User: The target is a putative endonuclease from Thermodesulfobacteriota: MKNWQVYLLKCSDNSLYCGVTKDLDNRLSNHNNGTASKYTRSRLPVNIVAVKNDLTKKEAFKLEYQIKKLPAEKKISALKRGNPERGNPKK

The starting binder is a nanobody: EVQLVESGGGLVQPGGSLTLSCAASGFTFSANSMAWYRQAPGKKRELVAGITRSGGPYYMDSVKGRFTISRDNAKNSVYLQMNSLRAEDTAVYYCAAHQPQDYLVKIYWGQGTLVTVSS

Co-folded model of the target and the binder:
């Protein structure tokens, strides 16, 4: 089943938050209402700036893990490529 | 082409009310999240309220309980009902559409409508 999404939020402090979901609309509403994450709750408002659709659960959680380790300036482009560590063995 | 046209701004006394409207065209309105932002002189543009494709609203703390966002997909329109207005609500208010484009989410902006709250 390919109904998972990996998304990036721009927070009020200009940091990027990476998450996974099956329902991005609901997840965004929960973030901005302060009921989704301690990280974003202290950094509202948040906006979606990038999303990768049509992932399996396994692919989505793997991609989220990989993106969280990257510097902020590389997170959006890594979302485009899917799996940056597999496609980019060295920086 | 994407167009967002705001209306309903004006001069109002503290404690008063205004309804802002935003008419959208050039995209599938029901497939997009919509939001209202505002920018006061000398300040950064800030989110005020948003509404998801399914109609789930969210509000920043500064306006919660006073402002109500709504959408009408049949009219391709989003609204902001502003009640109990205060001087600090004075700003240019912008309608925004958050449109997914491949892996990026692009924000389209209207030209803005001025709200002045002054006694």
């Amino acid at each position: 089943m390919k109904n998972w999404q990996v998304y990036l939020l721009k927070c009020s402090d200009n940091s990027l938050y990476c998450g996974v979901t099956k329902d991005l609309d609901n997840r965004l509403s929960n973030h901005n209402n302060g009921t989704a994450s301690k990280y974003t709750r202290s950094r509202l408002p948040v906006n979606i700036v990038a999303v990768k659709n049509d992932l399996t659960k396994k692919e989505a959680f793997k991609l989220e893990y990989q993106i969280k380790k990257l510097p902020a300036e590389k997170k959006i482009s890594a979302l485009k490529r899917g799996n940056p560590e597999r496609g980019n063995p060295k920086k | 082409e994407v167009q967002l046209v705001e209306s309903g701004g004006g001069l109002v006394q503290p404690g008063g009310s205004l309804t802002l409207s935003c008419a959208a065209s050039g995209f599938t309105f029901s497939a997009n999240s919509m939001a209202w932002y505002r920018q006061a002189p000398g300040k950064k543009r800030e989110l005020v309220a948003g509404i998801t494709r399914s109609g789930g609203p969210y509000y920043m703390d500064s306006v919660k309980g006073r402002f109500t966002i709504s959408r009408d997909n049949a009219k391709n329109s989003v609204y902001l009902q502003m009640n109990s207005l205060r001087a600090e609500d004075t700003a240019v208010y912008y309608c925004a559409a958050h449109q997914p484009q491949d892996y990026l989410v692009k924000i389209y902006w209207g030209q803005g409508t001025l709200v002045t709250v002054s006694s």

Where do they meet?

Advisor: The site spans a target helix carrying D25, L28, S29 and N32, a loop at P45, a strand from N47 to V51, and helical residues I76 to K80. The binder's CDR2 faces the D25 helix, its framework meets P45 and N47, and its CDR3 pairs with the strand. Numbering is sequential along each chain, with no antibody scheme. All structures and outcomes here are model predictions, untested by experiment.

User: What happens with Y to L at position 58 and D to K at position 102?

Advisor: This design scores far below the start. Binder Y58 lies against target L28, S29 and N32, while binder D102 only grazes target V51. The variant cannot be placed reliably, so its contacts are unknown, and either replacement could be responsible.

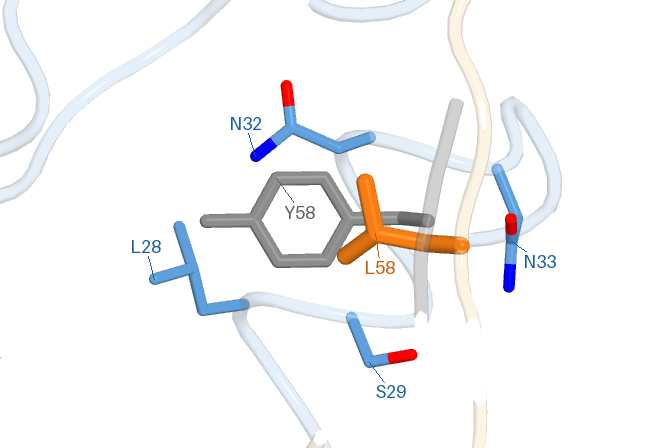
Y to L at position 58 near target L28, S29, N32 and N33, with the old side chain gray, the new one orange and target residues blue. Here and below, any dashes link polar atoms that lie close in one sampled model; the text counts only contacts that most of the models share.

User: And Y to V at position 58 with L to H at position 104?

Advisor: It is a much poorer predicted binder than the start, with no dependable pose. Valine lacks the broad ring that rests on the helix, and histidine adds polarity where binder L104 brushes target V49, A50 and I76. Both could plausibly hurt.

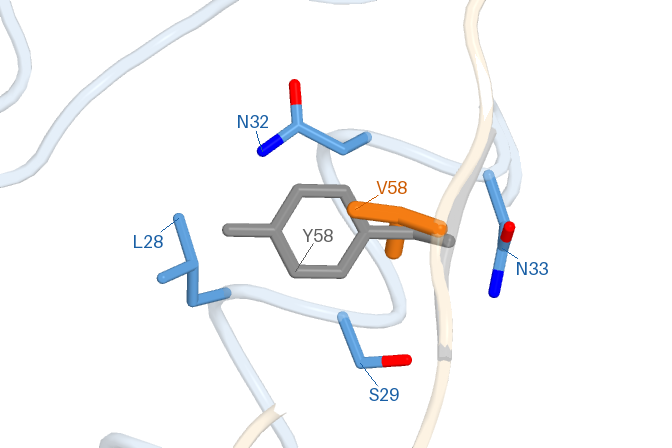
Y to V at position 58, overlaid on the earlier pose, with target L28, S29, N32 and N33.

User: What about H to E at position 98 with Y to N at position 103?

Advisor: The pair underperforms badly in silico, and its placement is uncertain. Binder H98 hardly reaches target N47, but binder Y103 leans on target I76 and K80 and shares a backbone hydrogen bond with V51. Asparagine may be too small for that patch, though the new charge at 98 could also matter.

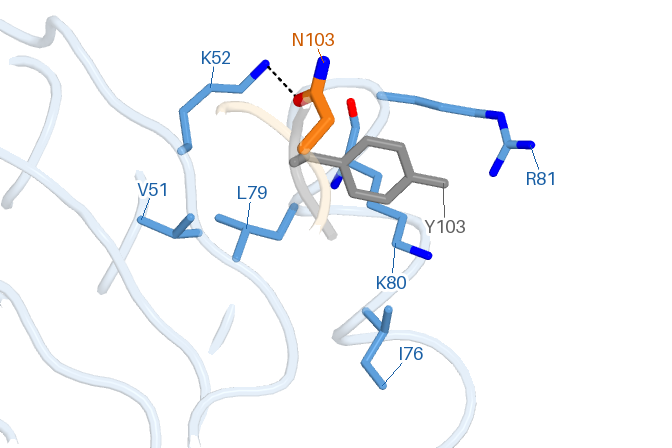
Y to N at position 103, with target V51, K52, I76, L79, K80 and R81.

User: How does L to F at position 104 fare?

Advisor: It scores below the start. The leucine only skims target V49, A50 and I76. A rigid ring might fit poorly there, but without a trustworthy pose that remains a guess.

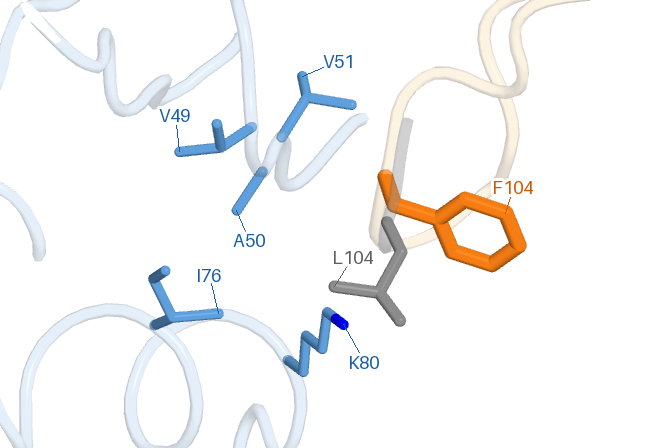
L to F at position 104, with target V49, A50, V51, I76 and K80.

User: And D to E at position 102?

Advisor: This is a poorer predicted binder, with an unresolved pose. Glutamate keeps the charge and adds one methylene. The aspartate's marginal contact with target V51 does not explain the loss.

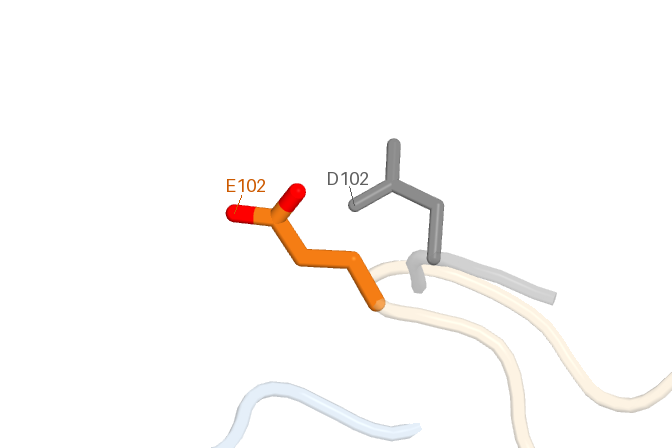
D to E at position 102, with no target residue close enough to draw.

User: What does G to L at position 56 do?

Advisor: It is predicted to stabilize the complex, and this becomes the working design. Glycine scarcely meets target S29, whereas leucine rests against both N26 and S29. The added side chain probably lets CDR2 cover more of the helix.

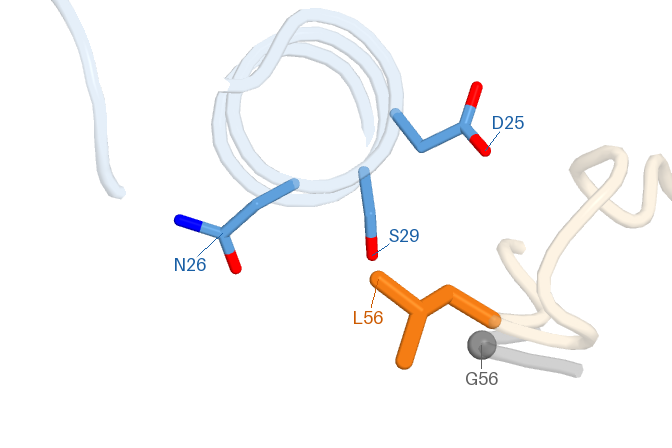
G to L at position 56, with target D25, N26 and S29.

User: What about Y to S at position 58 with Y to N at position 103?

Advisor: That scores far below the working design and yields no reliable pose. Small polar groups replace the ring on target L28, S29 and N32 and the ring on target I76 and K80. Lost packing is a likely cause, but the two effects cannot be separated.

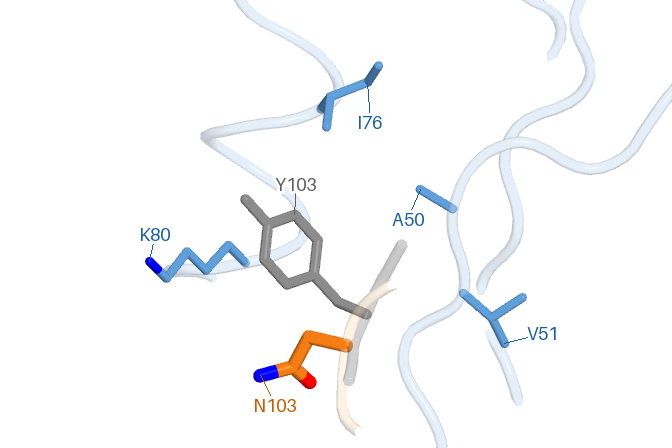
Y to N at position 103, overlaid on the earlier pose, with target A50, V51, I76 and K80.

User: And L to V at position 56?

Advisor: Valine underperforms leucine in silico. Contact with target N26 disappears, and only a light touch on S29 remains. Valine is hydrophobic too but shorter, which suggests that reach matters here. Binder L56 stays.

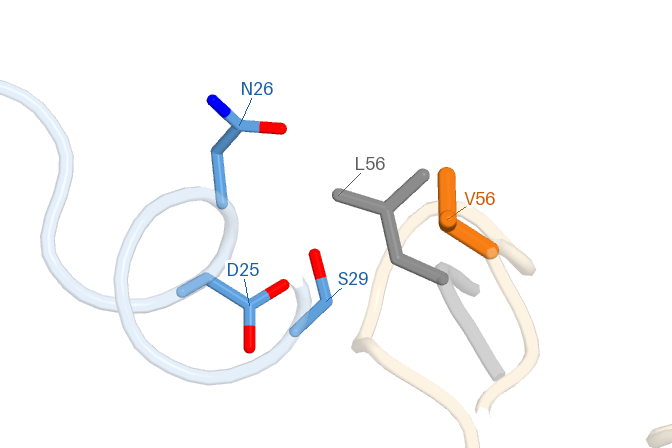
L to V at position 56, with target D25, N26 and S29.

User: How about G to A at position 55 with P to L at position 100?

Advisor: This is a much better predicted binder, and both replacements enter the working design. Neither residue at 55 has a lasting target contact. Binder P100 has none either, but L100 settles against target V51. New hydrophobic contact and release of proline's backbone constraint may help, although a contribution from alanine cannot be excluded.

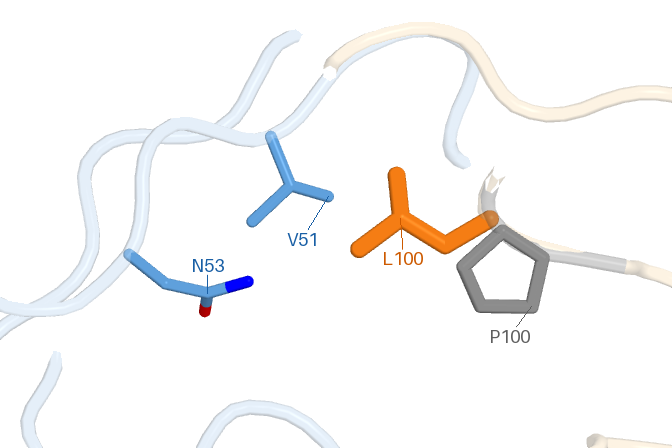
P to L at position 100, with target V51 and N53.

User: What comes of D to W at position 102?

Advisor: It scores about level with the working design, which keeps D102. Tryptophan lies against target K80, where aspartate only brushes V51. An added contact does not necessarily bring a net gain.

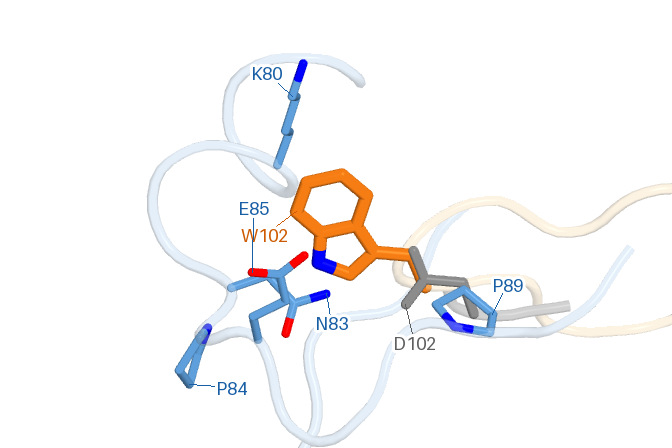
D to W at position 102, with target K80, N83, P84, E85 and P89.

User: And L to G at position 100?

Advisor: Glycine is predicted to destabilize the complex greatly, and no clear pose emerges. It removes the side chain that meets target V51 and may loosen CDR3. Binder A55 is still present, so the residue at 100 matters in its own right.

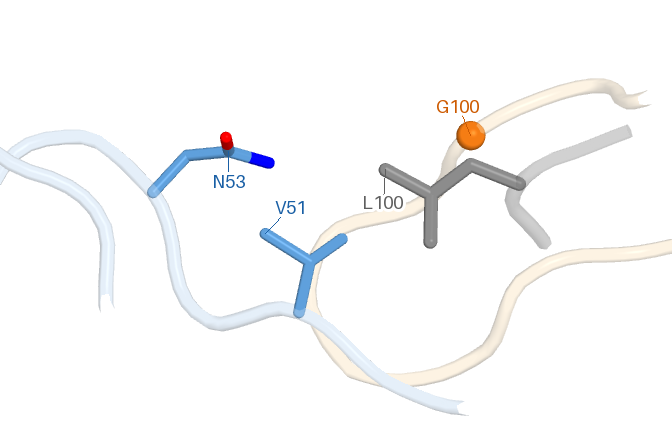
L to G at position 100, with target V51 and N53.

User: What does T to D at position 52 do?

Advisor: It scores far below the working design. Both residues sit against target D25, so the replacement puts two negative charges together. Repulsion probably disturbs CDR2: binder S54 loses its hydrogen bonds to target D25, and binder L56 loses contact with target N26.

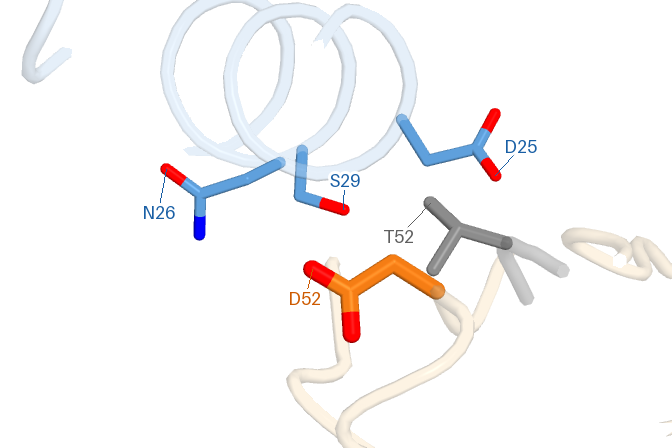
T to D at position 52, with target D25, N26 and S29.

User: What about A to P at position 31 with Y to F at position 58?

Advisor: Predicted binding is essentially unchanged, and neither is carried forward. Position 31 has no steady target contact either way. Binder F58 covers target L28, S29 and N32 as tyrosine does, suggesting that the ring matters more than the hydroxyl. Binder R53 loses its packing and salt bridge with target D25, and binder M60 leaves target N32, without evident net cost.

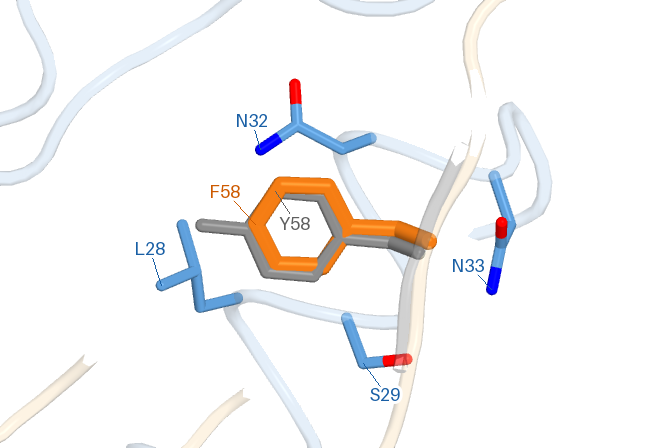
Y to F at position 58, with target L28, S29, N32 and N33.

User: And P to H at position 57?

Advisor: It performs about equally in silico, so P57 stays. The position's backbone hydrogen bond shifts from target S29 to N33, and binder M60 loses contact with target N32. A contact made through the backbone may explain why either side chain serves.

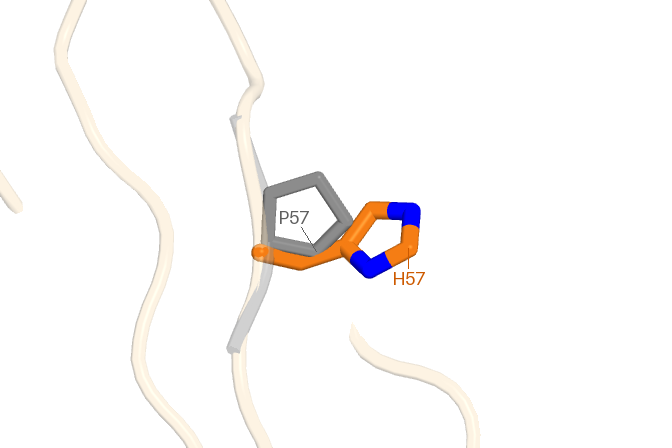
P to H at position 57, with no target residue near enough to show.

User: How does R to N at position 53 with Y to Q at position 58 fare?

Advisor: It is a far poorer predicted binder and cannot be positioned with confidence. Asparagine cannot reproduce the arginine's salt bridge to target D25, and glutamine offers no ring to target L28, S29 and N32. Either loss may contribute.

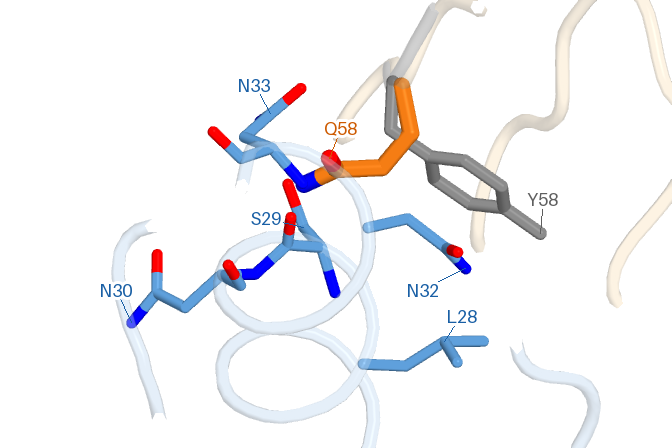
Y to Q at position 58, overlaid on the earlier pose, with target L28, S29, N30, N32 and N33.

User: What about S to V at position 33 with Y to F at position 103?

Advisor: The pair outperforms the working design in silico, and both are kept. Binder S33 grazes target D25, whereas V33 rests on L28. Binder F103 retains the backbone hydrogen bond to target V51 and the packing on I76 and K80, and adds packing on A50, V51 and L79. Both replacements plausibly suit these largely nonpolar surfaces, so neither gets sole credit. Elsewhere, binder S54 and H98 close onto target D25 and N47 respectively, binder L100 moves from target V51 to I48, and binder P57 loses its bond to target S29.

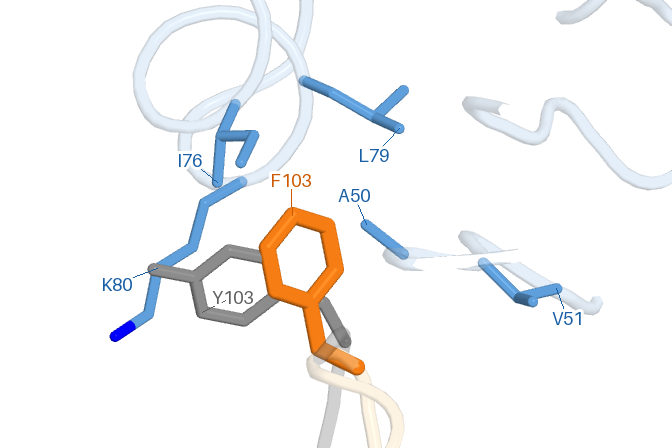
Y to F at position 103, with target A50, V51, I76, L79 and K80.

User: And Y to L at position 58 on its own?

Advisor: It is predicted to destabilize the complex severely. Leucine keeps contact with target N32 but gives up L28 and S29, and binder S54 no longer packs against target D25. This isolates position 58 and suggests that a flat ring spans the helix as a branched side chain cannot.

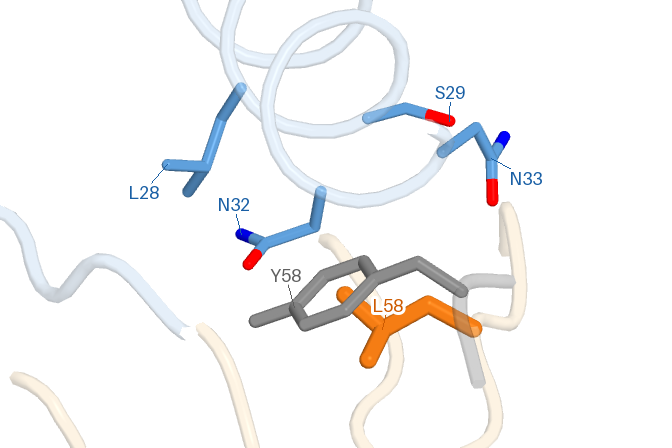
Y to L at position 58, with target L28, S29, N32 and N33.

User: What happens with H to K at position 98 and F to Y at position 103?

Advisor: This scores below the working design. Binder K98 hydrogen bonds to target N47, where histidine packs. Binder Y103 keeps the backbone bond to target V51 and contact with L79 and K80, but loses packing on A50, V51 and I76. Meanwhile binder L56 gains target S29, and binder L100 gains target L24 and a backbone hydrogen bond to target N53. The lost packing may outweigh these gains, but neither replacement is isolated.

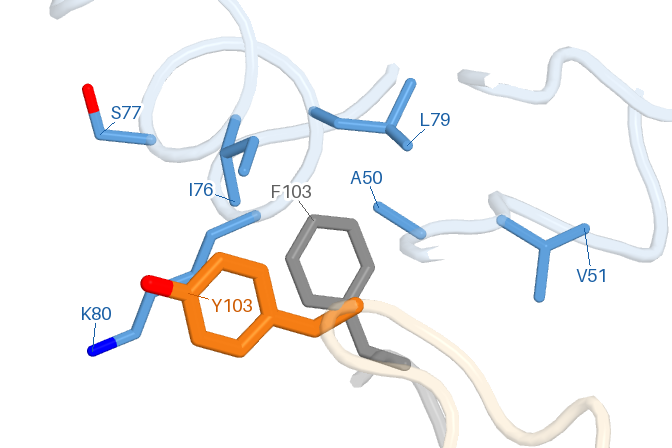
F to Y at position 103, with target A50, V51, I76, S77, L79 and K80.

User: And L to Q at position 56 with Y to F at position 58?

Advisor: The design underperforms in silico. Binder Q56 still meets target N26, and binder F58 still covers target L28, S29 and N32. Binder P57 regains its backbone bond to target S29, while binder S54 loses packing on target D25. These contacts do not clearly explain the drop. F58 is tolerated alongside P31, which tentatively points to the more polar glutamine.

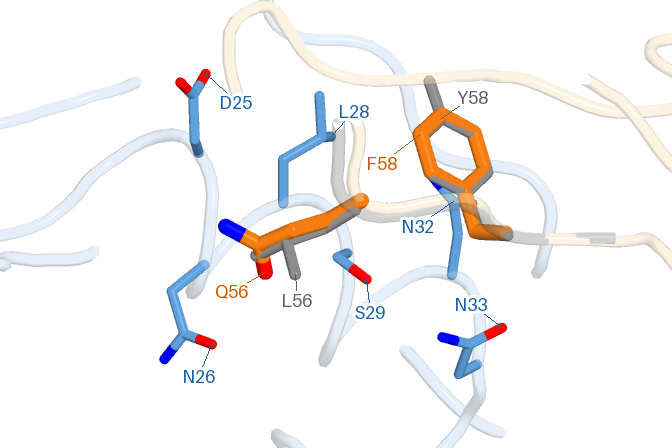
Y to F at position 58 and L to Q at position 56, with target D25, N26, L28, S29, N32 and N33.

User: Which design ranks highest overall?

Advisor: The one carrying V33, A55, L56, L100 and F103, which scores far above the start and has a confidently predicted interface: EVQLVESGGGLVQPGGSLTLSCAASGFTFSANVMAWYRQAPGKKRELVAGITRSALPYYMDSVKGRFTISRDNAKNSVYLQMNSLRAEDTAVYYCAAHQLQDFLVKIYWGQGTLVTVSS

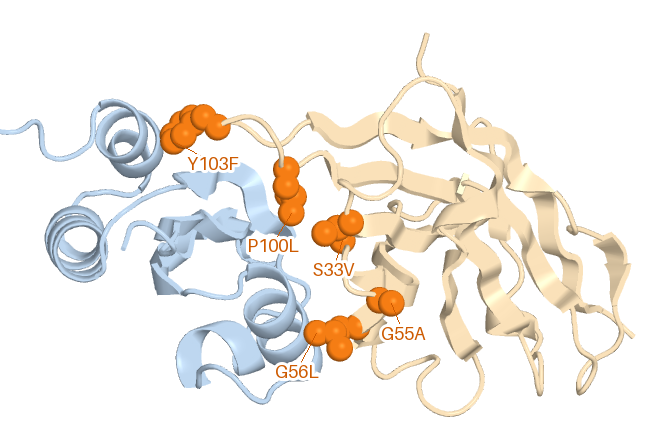
The whole final complex, with the target pale blue, the binder pale orange and side chains that differ from the start as orange spheres.

User: What does this target want from a binder?

Advisor: The predictions favor aromatic rings at two binder positions: 58, where tyrosine spans target L28, S29 and N32, and 103, where phenylalanine lies between the target strand and I76, L79 and K80. Binder F103 and V105 also pair their backbones with target V51 and V49, while framework Y37 and L47 meet target N47 and P45.

Around these, they favor leucine at binder positions 56 and 100 and, together with F103, valine at 33. Target D25 is met by the binder's neutral T52, hydrogen-bonding S54 and positive R53.

They disfavor an acidic residue at 52, the nonaromatic replacements tried at 58, and shorter side chains at 56 or 100. Glutamate at 102 and phenylalanine at 104 also score lower, for unclear reasons, and asparagine at 103 looks unfavorable, though it appears only alongside other replacements.